Designing a minibinder against an oxidase from Mycobacteriales

Target oxidase: MFTYFNRCSNLRLETVKPMTTTTRDVAAFKRAVGHFPTGLTIVTAHHGATPVGMTLQSFMSLSLDPMLIALAVARTSTTWPLIEPTGSFAVNILAGHHHSLARRFAVRSENRFESVEYTTSRAGNPVFTDSVAWLDCRTHRIVDGGDHWIVMADVIEIGGAPDDTAEPALVFFRSRFHRTTTPHPEEGTP

Starting binder: MSIEEFKRELKEDYGDDPEVRAILRAAENPKKAERLRKYYDDIEDDITFEFKMDLIIEYFKKNFKQ

Structure prediction before any mutation:
Amino acid sequence: MFTYFNRCSNLRLETVKPMTTTTRDVAAFKRAVGHFPTGLTIVTAHHGATPVGMTLQSFMSLSLDPMLIALAVARTSTTWPLIEPTGSFAVNILAGHHHSLARRFAVRSENRFESVEYTTSRAGNPVFTDSVAWLDCRTHRIVDGGDHWIVMADVIEIGGAPDDTAEPALVFFRSRFHRTTTPHPEEGTP
Amino acid sequence: MSIEEFKRELKEDYGDDPEVRAILRAAENPKKAERLRKYYDDIEDDITFEFKMDLIIEYFKKNFKQ
């Protein structure tokens, strides 16, 4: 529904000037933000005895004191309503080999967890132990973000792949999955 | 979403991509268009639009390109 909201989210655009050199259309916005590479996460929880999860790109570290992260969750999400009532979920930061898992949890299906290996965090959330890292979370605050909720959460447990595995992280950039590679050489290094 | 909205969304943003053009050609058949549209409707909004394009292209390759 983004094509109709160029003007809904910005009250300063009540009238369109007859001649403009700047375009604020949805297509231009989508292209521009697609040039920002992201990691990928899967947010996981239990709804009763049933594991649930959803792929999410809008993740950020927020605060050290208190230790917070933030997520942007679509208001149309069919998974978030199953997670939200408990206030408990894990964020799995995906490794380079997780591209198929990221796709699987991005599409509605009854069998997202079929044949998926996971263990359980101390708070009882599913976690993928071969993630680069996972963060066990408790909801701190939820605020409006237009067609999304901004979810801030306290981090209560941290885990992931052993530090010495040097697992590449999964990246999404301009319609393609990538993996992190060797760091840039330092300038002046022989 | 409607079939017309589905086609417009793909064409407007990615009409120059060869894989998207193949999808749009396949969608000239009403039965194929409905299958593609239904899959596209099942993609969540918690990912970027470019990730949605990866998903529909992968689905098309797997189910329509023989």

The structures and effects described here are computed predictions, and binding was never measured.

With E44K and D54Q, the binder was predicted to hold the target far less firmly than the starting design, our first baseline. Loop residue E44 had formed salt bridges with target R108 and R112, and D54, in helix 4, had formed one with target R103. The variant could not be placed reliably, so its contacts are unknown. Lysine facing arginines was a plausible source of repulsion, but either mutation could have contributed.

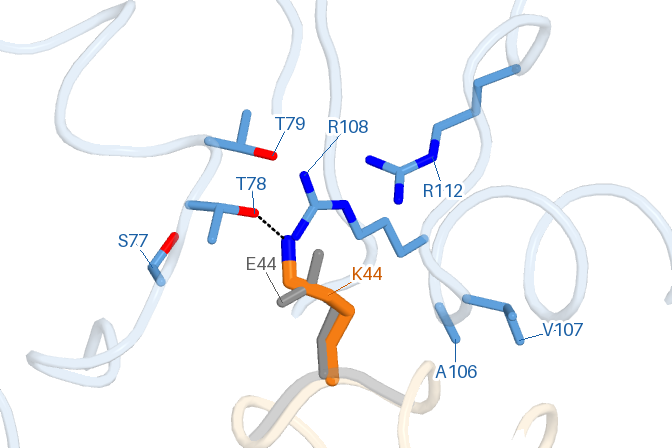
E44K near target T78, R108 and R112, with the old side chain gray, the new one orange and target residues blue. These views use one predicted model apiece and draw its polar contacts as dashes; some don't hold up in repeat predictions, and the text doesn't count them.

For the design with E9K, E50A and L55K, predicted affinity was far lower than the baseline's, and again no trustworthy pose emerged. E9, in helix 1, had paired with target K30. In helix 4, E50 had touched target R174 and S175, while L55 lay against target R103 and V107. Both new lysines probably brought positive charge toward basic residues, and alanine could not replace the hydrogen bond from E50 to the target's S175 backbone.

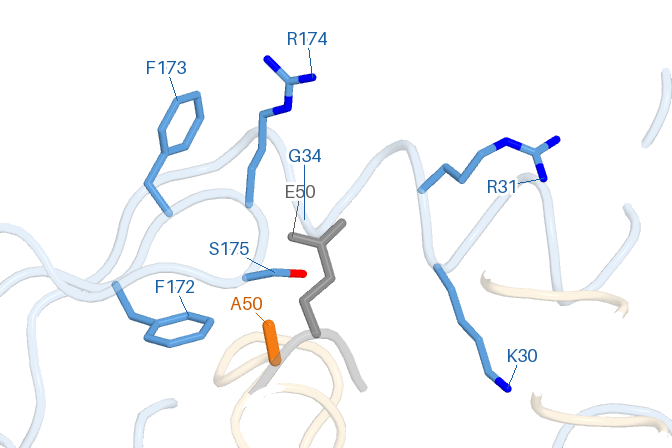
E50A laid onto the earlier design's pose, near target K30, R174 and S175.

The D45E and E50K variant's modelled grip was looser than before. Loop residue D45 had hydrogen-bonded to target T76, which the longer glutamate only grazed. K50 rested against target G34 and S175 without the old hydrogen bond, and binder E58 lost its salt bridge to target R103. Extra length at 45 or reversed charge at 50 may have unsettled the fit.

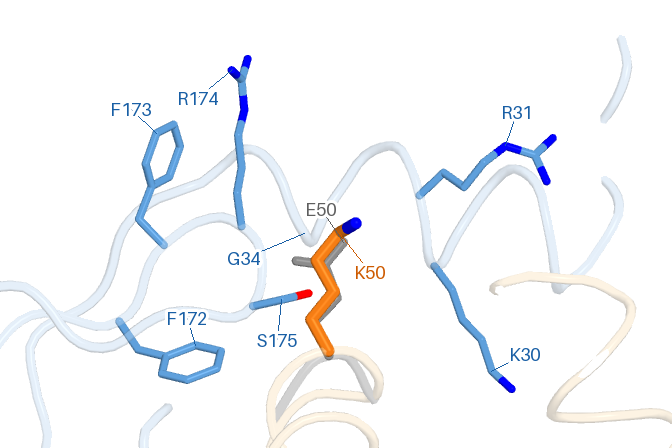
E50K near target K30, G34, R174 and S175.

Introducing F49D and L55I, both in helix 4, gave tighter predicted binding, and this design became the baseline. F49 had merely leaned on target K30, whereas aspartate kept that contact and added a salt bridge. I55 covered target R103 and V107 as leucine had. Elsewhere, binder D42 gained a salt bridge to target R108, while binder D13 lost its bridge to target K30. Charge pairing at 49 is an appealing explanation, although it was never tested alone.

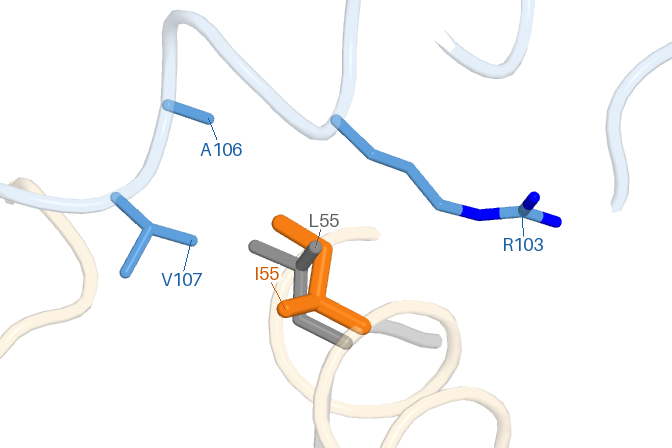
L55I near target R103, A106 and V107.

With E44D and E58Y, the binder was expected to hold the target about as firmly as the baseline, which stayed in place. The shorter D44 still formed salt bridges with target R108 and R112, suggesting that charge mattered more than length here. In helix 4, Y58 lay against target R103 much as glutamate had.

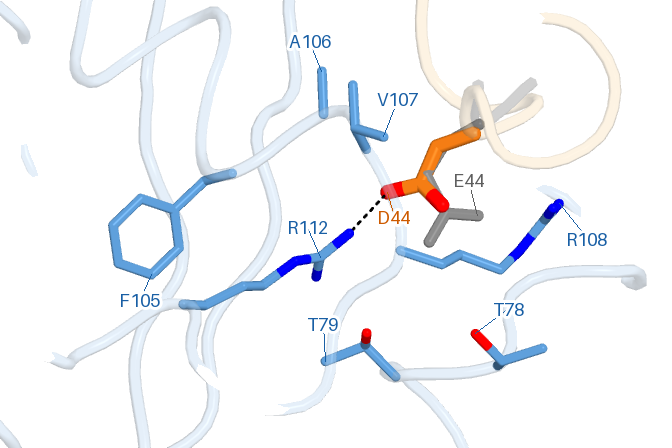
E44D near target A106, R108 and R112.

The design carrying D42W and E44Q had lower computed affinity than the baseline. W42, in helix 3, kept the backbone hydrogen bond and packing with target R108 but could not form a salt bridge. Q44 likewise kept its backbone bond to target A106 while losing its bridges to target R108 and R112. Backbone contacts apparently did not make up for removing both negative charges.

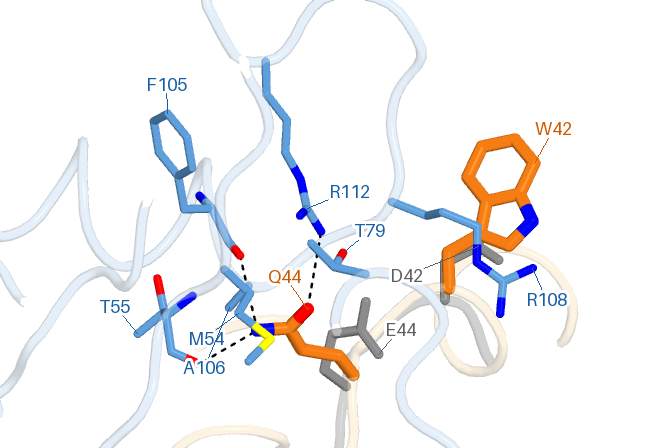
E44Q and D42W near target A106, R108 and R112.

The E19D and I47V variant's predicted grip was tighter than before, and both mutations were carried forward. Position 19, in helix 2, made no lasting target contact with either side chain. In the loop, I47 had pressed against target Q57 and A106, whereas the smaller valine only brushed these and target T55. The contacts do not explain the gain.

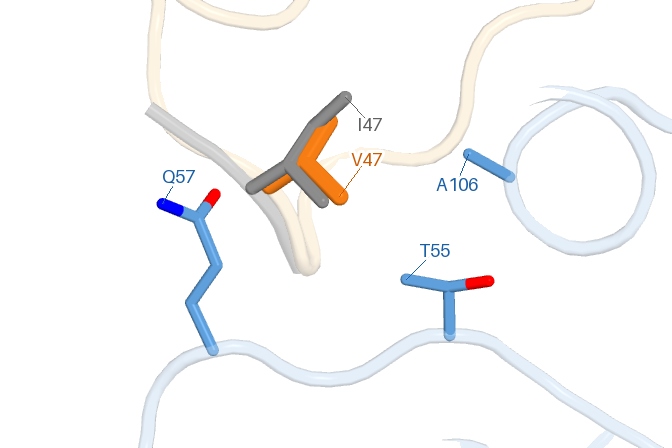
I47V near target T55, Q57 and A106.

Introducing V47A and E50Y led to looser predicted binding. A47 made only glancing contacts, now around target L56 and A74. Y50 spread over target K30, V33, Q57 and F172, giving up glutamate's hydrogen bonds to the backbone of target R174 and S175. Binder D45 also lost its bond to target T76. The small alanine and bulky tyrosine may together have shifted the loop.

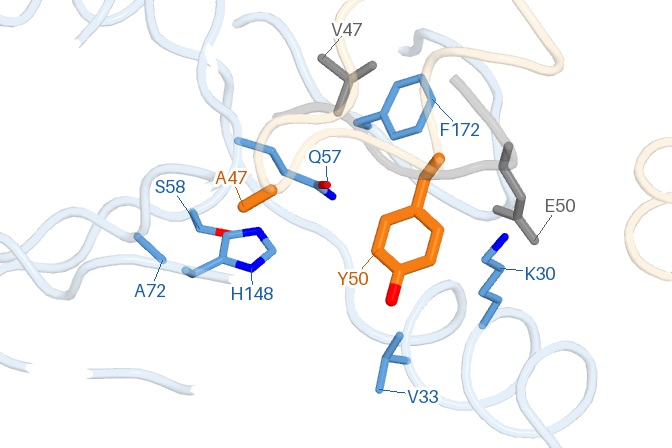
E50Y and V47A near target K30, V33, Q57 and F172.

With D46E and I55T, the binder's computed hold on the target was far weaker. Loop residue D46 had hydrogen-bonded to the backbone of target A74, while the longer E46 bonded to target S77 and touched more of the surface. T55 scarcely reached target R103, against which isoleucine had packed. A poorer loop fit or less nonpolar bulk at 55 could have been responsible; broader contact at 46 did not rescue the design.

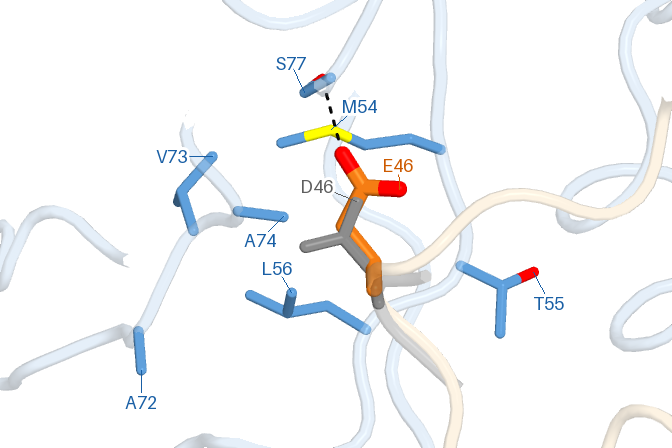
D46E near target M54, L56, A74 and S77.

For the design with F51M, D54Q and K62E, all in helix 4, predicted affinity was higher, making it the new baseline. Flexible M51 kept phenylalanine's contacts with target L40, Q57, F172 and F177 but let go of target A102 and R103. Q54 stayed against target F172 and F177 and traded its salt bridge with target R103 for a hydrogen bond to target R176. Position 62, previously without a steady contact, now paired with target R103.

No single mutation can take the credit, but E62 may have taken over the role of D54. Since D54Q was compatible with a gain here, E44K looked the likelier culprit in the first design.

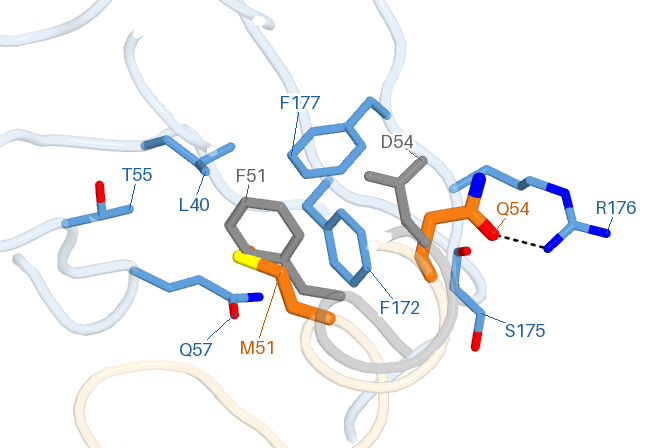
F51M and D54Q near target L40, F172, R176 and F177.

The D13L and Q54L variant's expected grip was much looser than before. Loop residue D13, which had regained its salt bridge to target K30, became a leucine resting on target A27. L54 still lay against target F172 and F177 but could not hydrogen-bond to target R176. Added nonpolar contact seemed a poor exchange for these polar interactions.

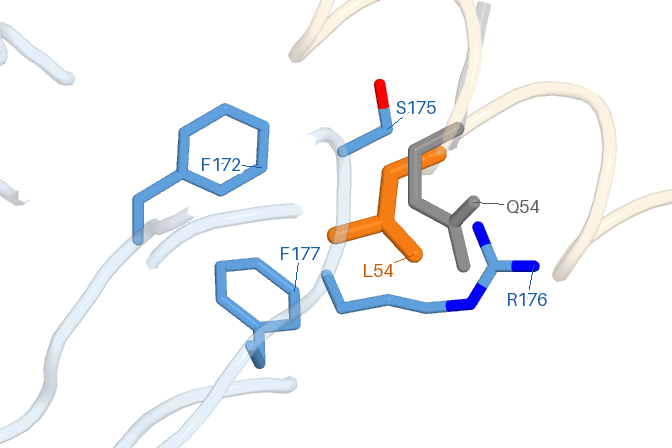
Q54L near target F172, R176 and F177.

Introducing K31E, T48S and F64I left predicted binding about level, and the baseline was retained. Neither position 31 in helix 3 nor position 64 in the tail touched the target consistently, before or after. In the interface loop, S48 kept threonine's hydrogen bond to target Q57, suggesting that the hydroxyl mattered more than the methyl group.

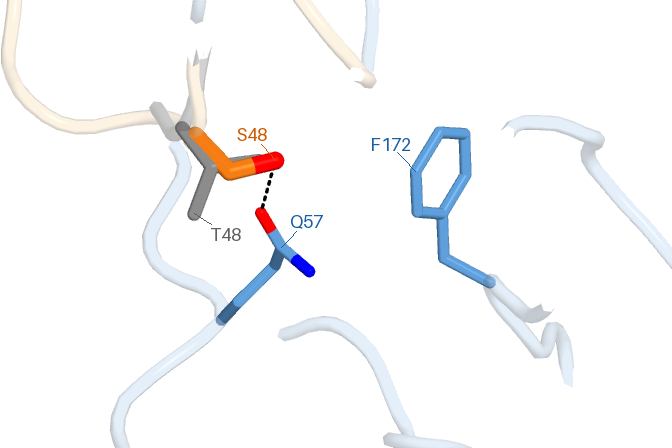
T48S near target Q57 and F172.

With T48S and M53K, the binder was modelled as holding the target about as firmly as before, so neither mutation was kept. Serine again bonded to target Q57. Position 53, in helix 4, went from no steady contact to brushing target S175. Binder Q54 lost its hydrogen bond to target R176 at no evident cost, so that bond alone probably did not explain the drop with D13L and Q54L.

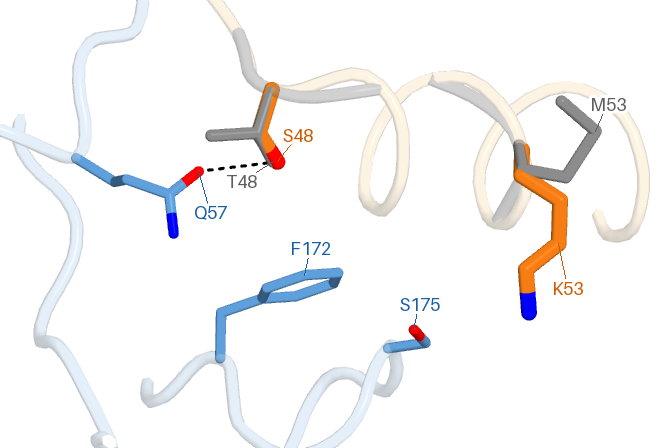
T48S and M53K near target Q57, F172 and S175.

The design with V47I, E50F and E62L had far lower predicted affinity than the baseline. I47 touched target T55, as valine did in the baseline. F50 extended glutamate's contacts with target K30 and S175 to R31, G34 and F172, while L62 lost the salt bridge to target R103. Removing acids beside basic residues probably outweighed the extra packing.

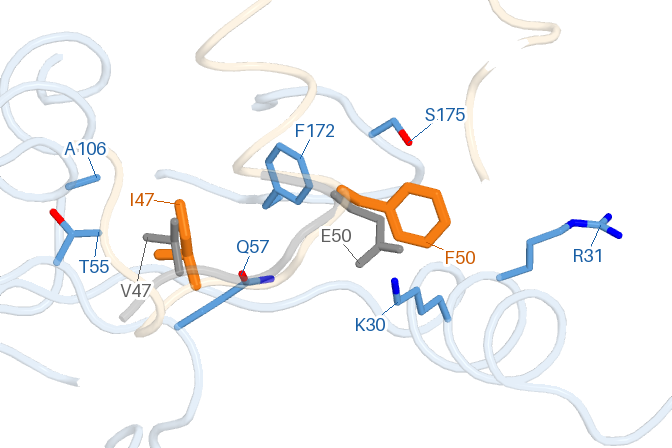
E50F and V47I near target K30, R31, T55 and F172.

The computed grip of the D41I, D46E and T48A variant was looser than before. I41, in helix 3, kept its backbone bond to target R108, but neighbouring binder D42 lost its salt bridge to that arginine. E46 gave up aspartate's packing on target M54 and its hydrogen bond to target S77. A48, lacking a hydroxyl, could no longer bond to target Q57. Any of these losses may have contributed.

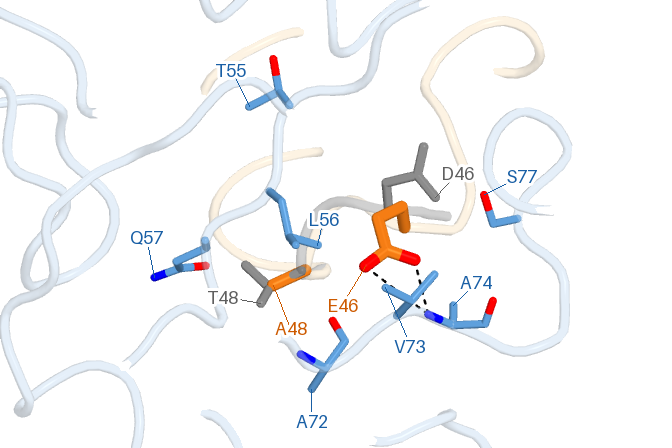
D46E and T48A near target L56, Q57, A74 and S77.

The best design overall therefore carried E19D, I47V, F49D, F51M, D54Q, L55I and K62E. It was predicted to bind far better than the start, with a confidently modelled interface.

Final binder: MSIEEFKRELKEDYGDDPDVRAILRAAENPKKAERLRKYYDDIEDDVTDEMKMQIIIEYFKENFKQ

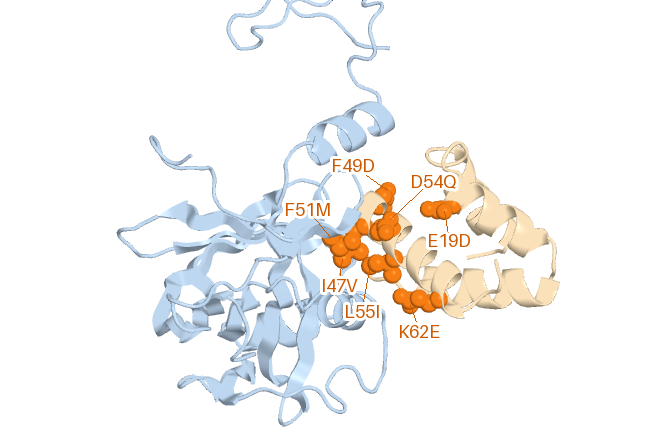
The final complex, with the target pale blue, the binder pale orange and side chains that differ from the start as orange spheres.

For this target, the predictions favored acidic side chains facing its basic residues: binder D13 and D49 at target K30, binder D42 and an acid at 44 by target R108 and R112, and binder E62 at target R103. Binder E58 also paired with that arginine, though tyrosine was tolerated there. In the binder's loop, they favored short aspartates at 45 and 46, valine at 47, and threonine or serine at 48 for target Q57. In helix 4, the preferred combination placed methionine at 51 and glutamine at 54 against target F172 and F177, with isoleucine at 55.

Designs fared worse when they put lysine at binder position 9, 44, 50 or 55, lengthened D46, replaced E50, or exchanged the acids at 13, 42 or 62 for nonpolar residues. Because mutations always came in groups, these are tendencies, but the predictions generally favored matched charges and well-placed hydrogen bonds over added hydrophobic bulk.